Nanobody mutations against a Phycisphaeraceae HPF/RaiA protein

Target, an HPF/RaiA family ribosome-associated protein from a Phycisphaeraceae bacterium: MKINVRSRTSQVTPSIREWAERRVLFALGQFSARLRVVHVCLSDENGPKGGADQRCLMEARMTPGRGVVAEDRDPDLYAAVSRAAERLGRRVREGLDRERSARRAAPSHRGSRRSGATP

Starting nanobody (VHH): QVQLVESGGGSAQPGGSLRLSCAVSGSRLSVIAAGWFRQAPGKQRELVARIFSPDGSTNYADSVKGRFTISRDNGWNTVYLQSNSLKPEDSAVYYCNVYIEDEETDTLNEYWGQGTQVTVSS

Here is the predicted structure of the unmutated complex.
Amino acid sequence: MKINVRSRTSQVTPSIREWAERRVLFALGQFSARLRVVHVCLSDENGPKGGADQRCLMEARMTPGRGVVAEDRDPDLYAAVSRAAERLGRRVREGLDRERSARRAAPSHRGSRRSGATP
Amino acid sequence: QVQLVESGGGSAQPGGSLRLSCAVSGSRLSVIAAGWFRQAPGKQRELVARIFSPDGSTNYADSVKGRFTISRDNGWNTVYLQSNSLKPEDSAVYYCNVYIEDEETDTLNEYWGQGTQVTVSS
């Protein structure tokens, strides 16, 4: 599982990069066989003049499967990263659980297919 | 080169409606998240609505829940904000925001539009 950290507005410091990597590994490490890459995008919600909130958006690229996306915000960038990673982990788990349930519910004689619930 | 063009702003009466559009263009697009932000004079920019590509899930600011609906076309070439039951407090410049993955370079980038004015008379 590769982790790419980018910022729209500033250089990514070693400190926040290491934090993002640790939080992503904590939330997603158990799913690493199903993950190709996790993208982490950091931004200031209010632009260069600063603001109340920092934003973190994450995408987990699944293999196989579609990507999973989560975002969160906080005045503290480290907290925004931590919450985005936790949310991403929950969404990945929910997606994998739906996949497992669909396989169990779809015997060979069932012609109609049901995709997972739309979020 | 990614370009975002907002449209559909203008004036409305209280209780009226406007539909905002954000046209997304550029080569090798894969929009994974889109949203609308707004900024009133003297205030900070705030999230209004967000939609995520893979599952179509949405998120709304509490101040617009039940009144505004974010959507998109099948190709993610256009993102919409249907803004109903407008209030004077909804007056702001509205900005489109998207996250686009370039599959050739394996990069994910954030983009902003130039903004469109919404004015609801008091």

The site lies mostly on the target's strands and adjoining loops. It includes basic residues (K2, R6, R8, R36, R55, R61), acidic ones (E45, E59, E71), H39, and the nonpolar C41, L57 and V69. All structures and binding effects here come from computation, and none is a measurement. Mutations are always in the nanobody, which is numbered sequentially rather than by an antibody scheme. The starting design serves as the current lead until a candidate replaces it.

Candidate 1. E101Y makes predicted binding much weaker. In the lead, this CDR3 glutamate forms a salt bridge with the target's R61 and a hydrogen bond with its H39, while the mutant has no reliable pose. Tyrosine is larger and uncharged, so the lost charge pairing probably outweighs any relief of repulsion from the target's nearby E59.

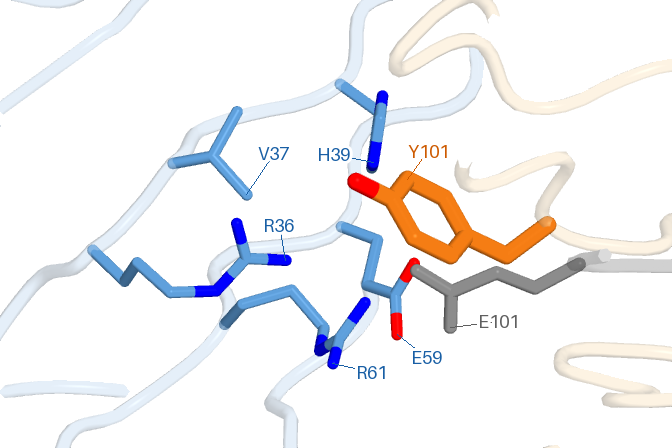
E101Y overlaid on the lead's pose near target H39, E59 and R61, with the old side chain gray, the new one orange and target residues blue. Dashes in these pictures mark polar contacts in a single prediction; the text follows the consensus of the predictions, so the two can differ.

Candidate 2. With F52V/D55E/D106N, predicted affinity falls sharply, and the model cannot place the nanobody with confidence. In CDR2, F52 rests against target V69 and E71, and D55 has no lasting contact. In CDR3, D106 pairs with target R36 and hydrogen-bonds to H39. Asparagine keeps the shape but lacks the charge, a plausible cause that cannot be separated from the other mutations.

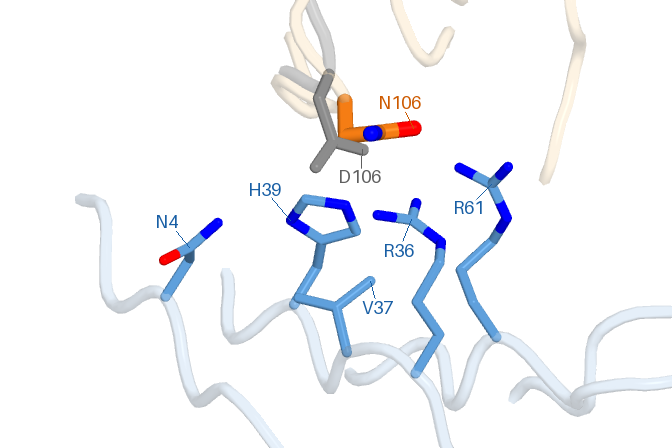
D106N overlaid on the lead's pose, with target R36 and H39.

Candidate 3. The predicted effect of S57M/D106W/E110Y is strongly negative. S57 in CDR2 only grazes target R91, but D106 and E110 in CDR3 lie against the target's R36 and R8. Replacing these acids with bulky aromatics may suit so basic a surface poorly, though no dependable pose emerges to show it.

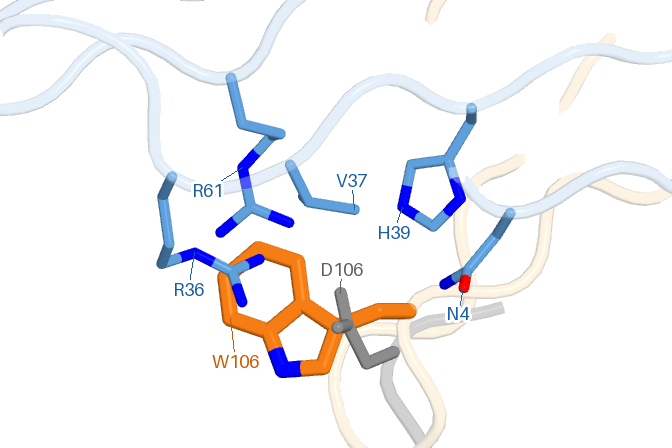
D106W overlaid on the lead's pose, among target N4, R36 and H39.

Candidate 4. A33G/D55E/E110Q gives far weaker predicted binding and no settled pose. A33 in CDR1 just brushes target L57, and D55 makes no steady contact. Glycine could loosen the backbone, and glutamine at 110 removes a negative charge beside target R8. Either might contribute.

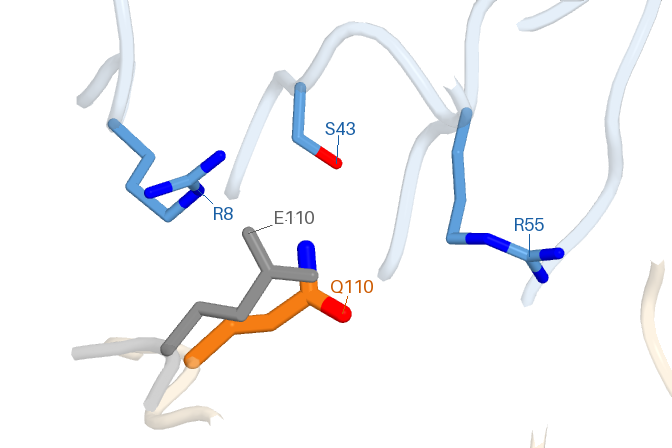
E110Q overlaid on the lead's pose, with target R8, S43 and R55.

Candidate 5. Predicted affinity falls steeply with Y99K. The CDR3 tyrosine covers target C41 and L57, whereas the lysine variant cannot be placed reliably. A flexible, positively charged side chain is probably a poor substitute for a ring on this nonpolar patch, especially with target R55 close by.

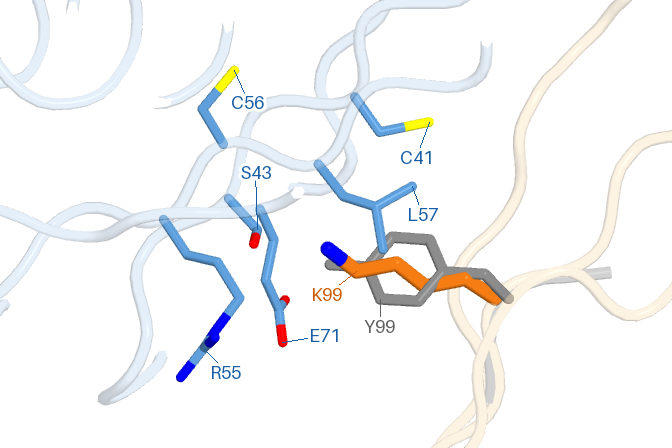
Y99K overlaid on the lead's pose, facing target C41, R55 and L57.

Candidate 6. Y99T/E101H/D106Q has a large negative predicted effect, leaving the pose uncertain. Threonine is much shorter than the tyrosine that covers target C41 and L57. Histidine and glutamine lack the negative charge that pairs with target R61 and R36. The loss cannot be divided among these CDR3 changes.

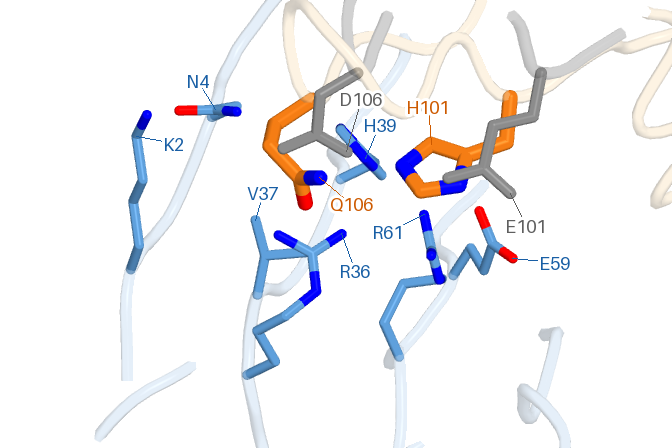
D106Q and E101H overlaid on the lead's pose, near target R36, H39 and R61.

Candidate 7. For P54G/Y99W/E110F, predicted binding is much weaker, with no trustworthy pose. The CDR2 proline lies on target G67 and V69, and glycine gives up its ring and rigidity. Tryptophan keeps position 99 aromatic but is bulkier, while phenylalanine removes the acid beside target R8. The result does not reveal whether tryptophan alone would be tolerated.

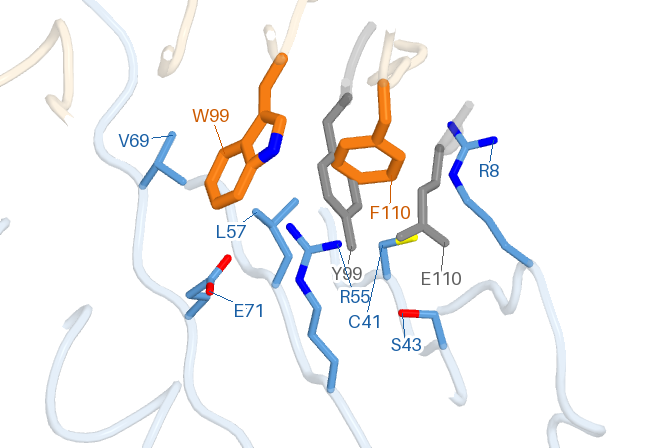
Y99W and E110F, with target R8, C41, S43 and L57.

Candidate 8. I32V/F52L/S57I raises predicted affinity. V32 in CDR1 keeps the isoleucine's contacts with target E59 and V69. L52 stays on target V69 but leaves E71, and I57 only skims target R91, as serine did. Elsewhere, the hydrogen bonds from E101 and D106 to target H39 disappear. Smaller nonpolar side chains may fit better around V69, but the contacts do not explain the gain or single out a mutation. This candidate becomes the current lead, and all three mutations carry forward.

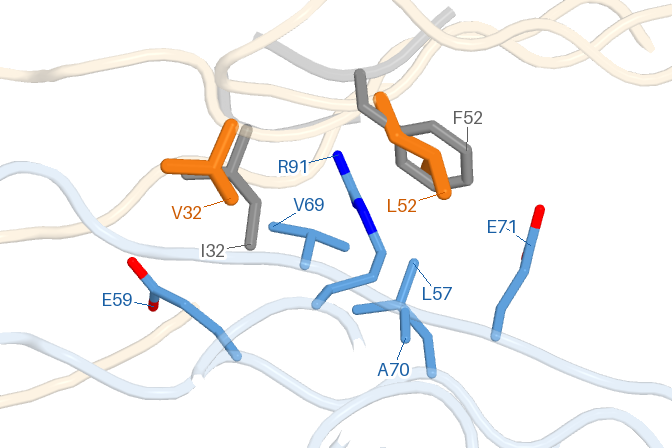
F52L and I32V, with target E59, V69 and E71.

Candidate 9. With A33F/Y99Q/L108H, predicted affinity falls a long way and the pose is unresolved. A33 lightly touches target L57 and V69, where phenylalanine may lack room. Y99 covers target C41 and L57, and L108 in CDR3 lies on H39 and C41. Making these two residues more polar could weaken that packing, though no single mutation can be blamed.

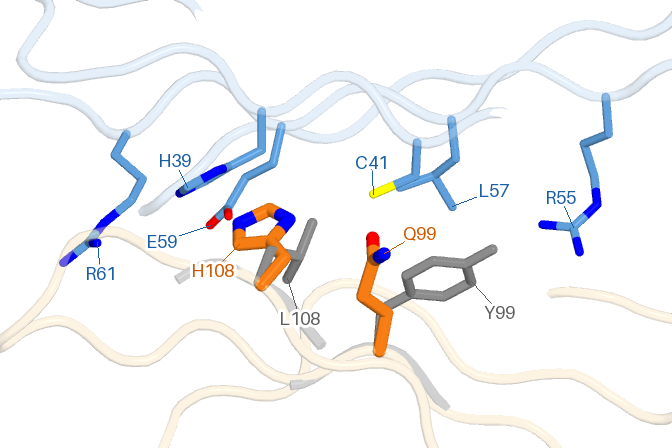
L108H and Y99Q overlaid on the lead's pose, over target H39, C41 and L57.

Candidate 10. P54I/E101H/D106Y is strongly negative in its predicted effect, and no convincing pose is found. In the current lead, P54 rests on target R66, E101 pairs with R61, and D106 bridges K2 and R36. Removing these CDR3 acids is a likely cause, consistent with candidate 1, but losing the proline may also contribute.

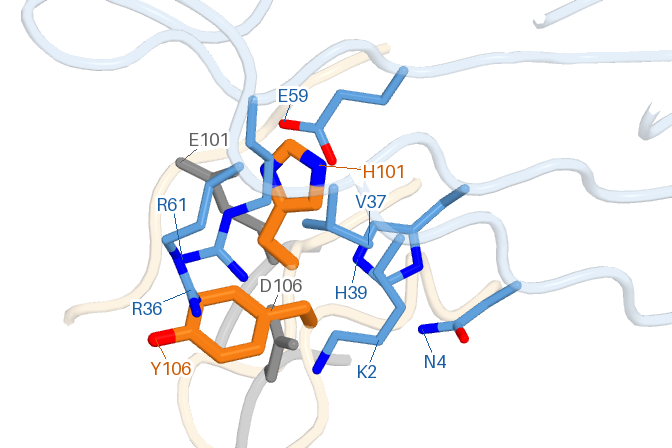
D106Y and E101H overlaid on the lead's pose, with target K2, R36 and R61.

Candidate 11. N109D makes predicted binding stronger. The CDR3 asparagine hydrogen-bonds to target R6, while aspartate forms a salt bridge with it and also lies against R8. Since the side chains are nearly the same size, the added charge probably accounts for the gain. Hydrogen bonds also appear from Y99 to target S43, from E101 to H39, and from the D106 backbone to N4. The nanobody's D55 loses a salt bridge to target R91, and L108 leaves C41. N109D is carried forward in the current lead.

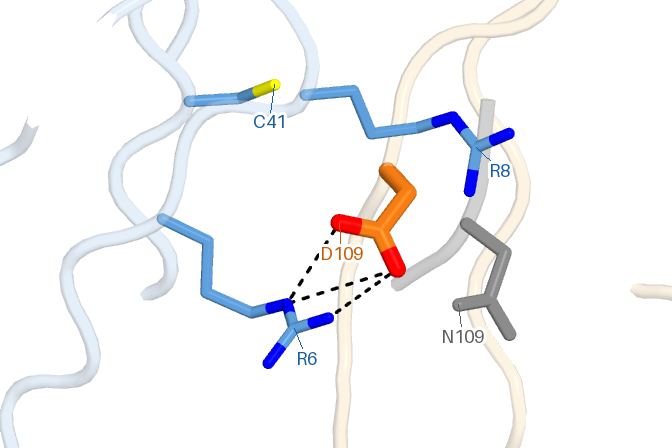
N109D beside target R6, R8 and C41.

Candidate 12. Predicted affinity falls with Y111V. The CDR3 tyrosine lies against target R8, but valine makes no lasting contact. The hydrogen bonds from Y99 to target S43 and from the E110 backbone to R8 also go. An aromatic ring offers arginine a broad face, which may help hold this end of the loop in place.

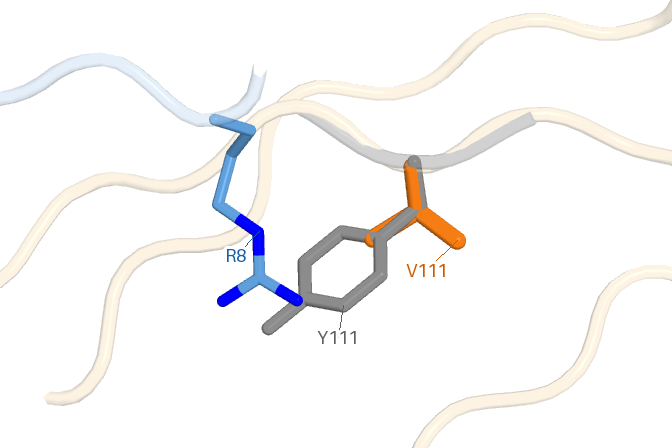
Y111V next to target R8.

Candidate 13. P54I on its own has a negative predicted effect. Proline contacts target R66, whereas isoleucine contacts G67, and framework residue F37 gains packing against target R55. These shifts do not clearly explain the loss. Proline's restraint on the CDR2 backbone may be what matters.

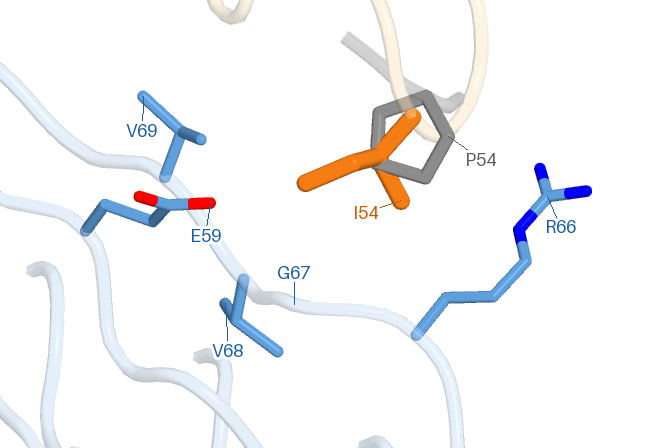
P54I with target R66, G67 and V69.

Candidate 14. D109Y leaves predicted binding far weaker. The salt bridge to target R6 and the packing on R8 give way to a glancing contact with R6. F37 also leaves target E45, and the hydrogen bonds from Y99 to S43 and the D106 backbone to N4 are lost, although D55 regains its salt bridge to target R91. Together with candidate 11, this suggests that position 109 suits a short, negatively charged side chain.

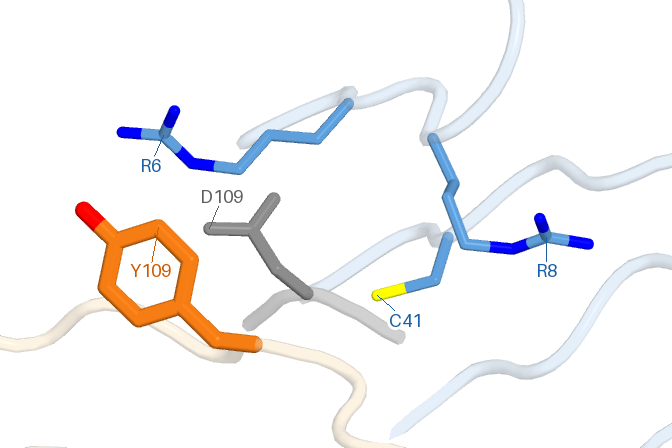
D109Y with target R6, R8 and C41.

Candidate 15. With L52R, predicted affinity is essentially unchanged. Arginine still rests on target V69, presumably through its nonpolar stem, but brings positive charge near target R91. D55 gains a salt bridge to target R66, while framework residue R45 loses packing and a backbone hydrogen bond with target N46. These changes may offset one another, and the current lead keeps L52.

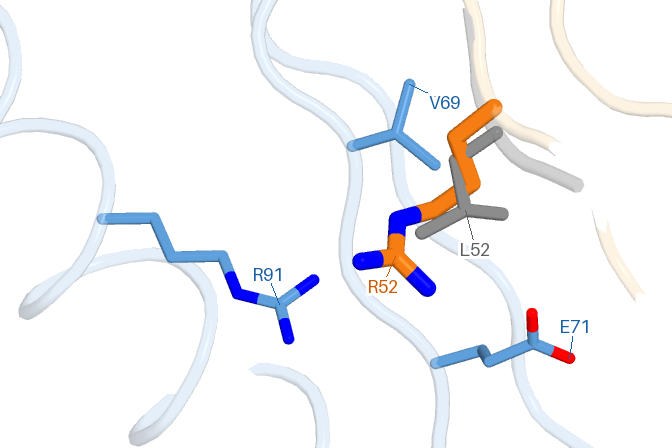
L52R among target V69, E71 and R91.

The best design is candidate 11, which carries I32V/F52L/S57I/N109D. Its predicted binding is much stronger than that of the starting nanobody, and its interface is modelled with confidence.

Final sequence: QVQLVESGGGSAQPGGSLRLSCAVSGSRLSVVAAGWFRQAPGKQRELVARILSPDGITNYADSVKGRFTISRDNGWNTVYLQSNSLKPEDSAVYYCNVYIEDEETDTLDEYWGQGTQVTVSS

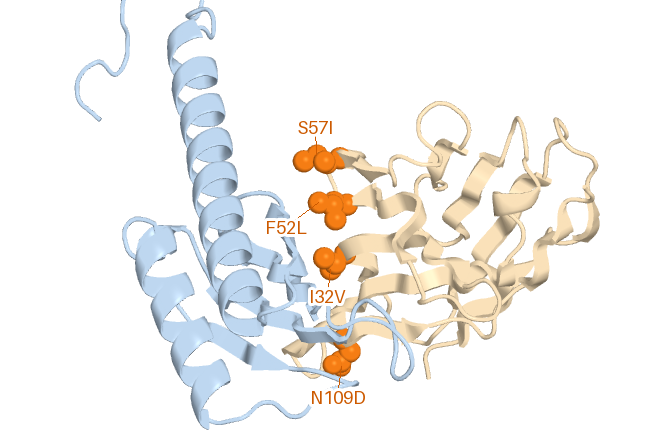
The final complex, with the target pale blue, the nanobody pale orange and side chains that differ from the start as orange spheres.

Against this target, the predictions favor an acidic CDR3 matched to the basic surface, with D109 at target R6 and R8, E101 at R61, and D106 at K2 and R36. Single mutations support 109 and 101, while the evidence for D106, and for E110 near target R8 and S43, comes only from combined mutations. Tyrosine is favored at 99, over target C41 and L57, and at 111, against R8.

Around target V69, the best prediction has modest nonpolar side chains at 32 and 52, though 52 also tolerates arginine, and it keeps proline at 54 beside target R66. The nanobody's R50 pairs with target E71, and framework residues F37, Q44 and R45 hold the target loop around N46, but these positions are untested. The predictions argue against replacing the CDR3 acids with neutral or bulky residues, putting lysine at 99, shrinking 111 to valine, or trading P54 for isoleucine.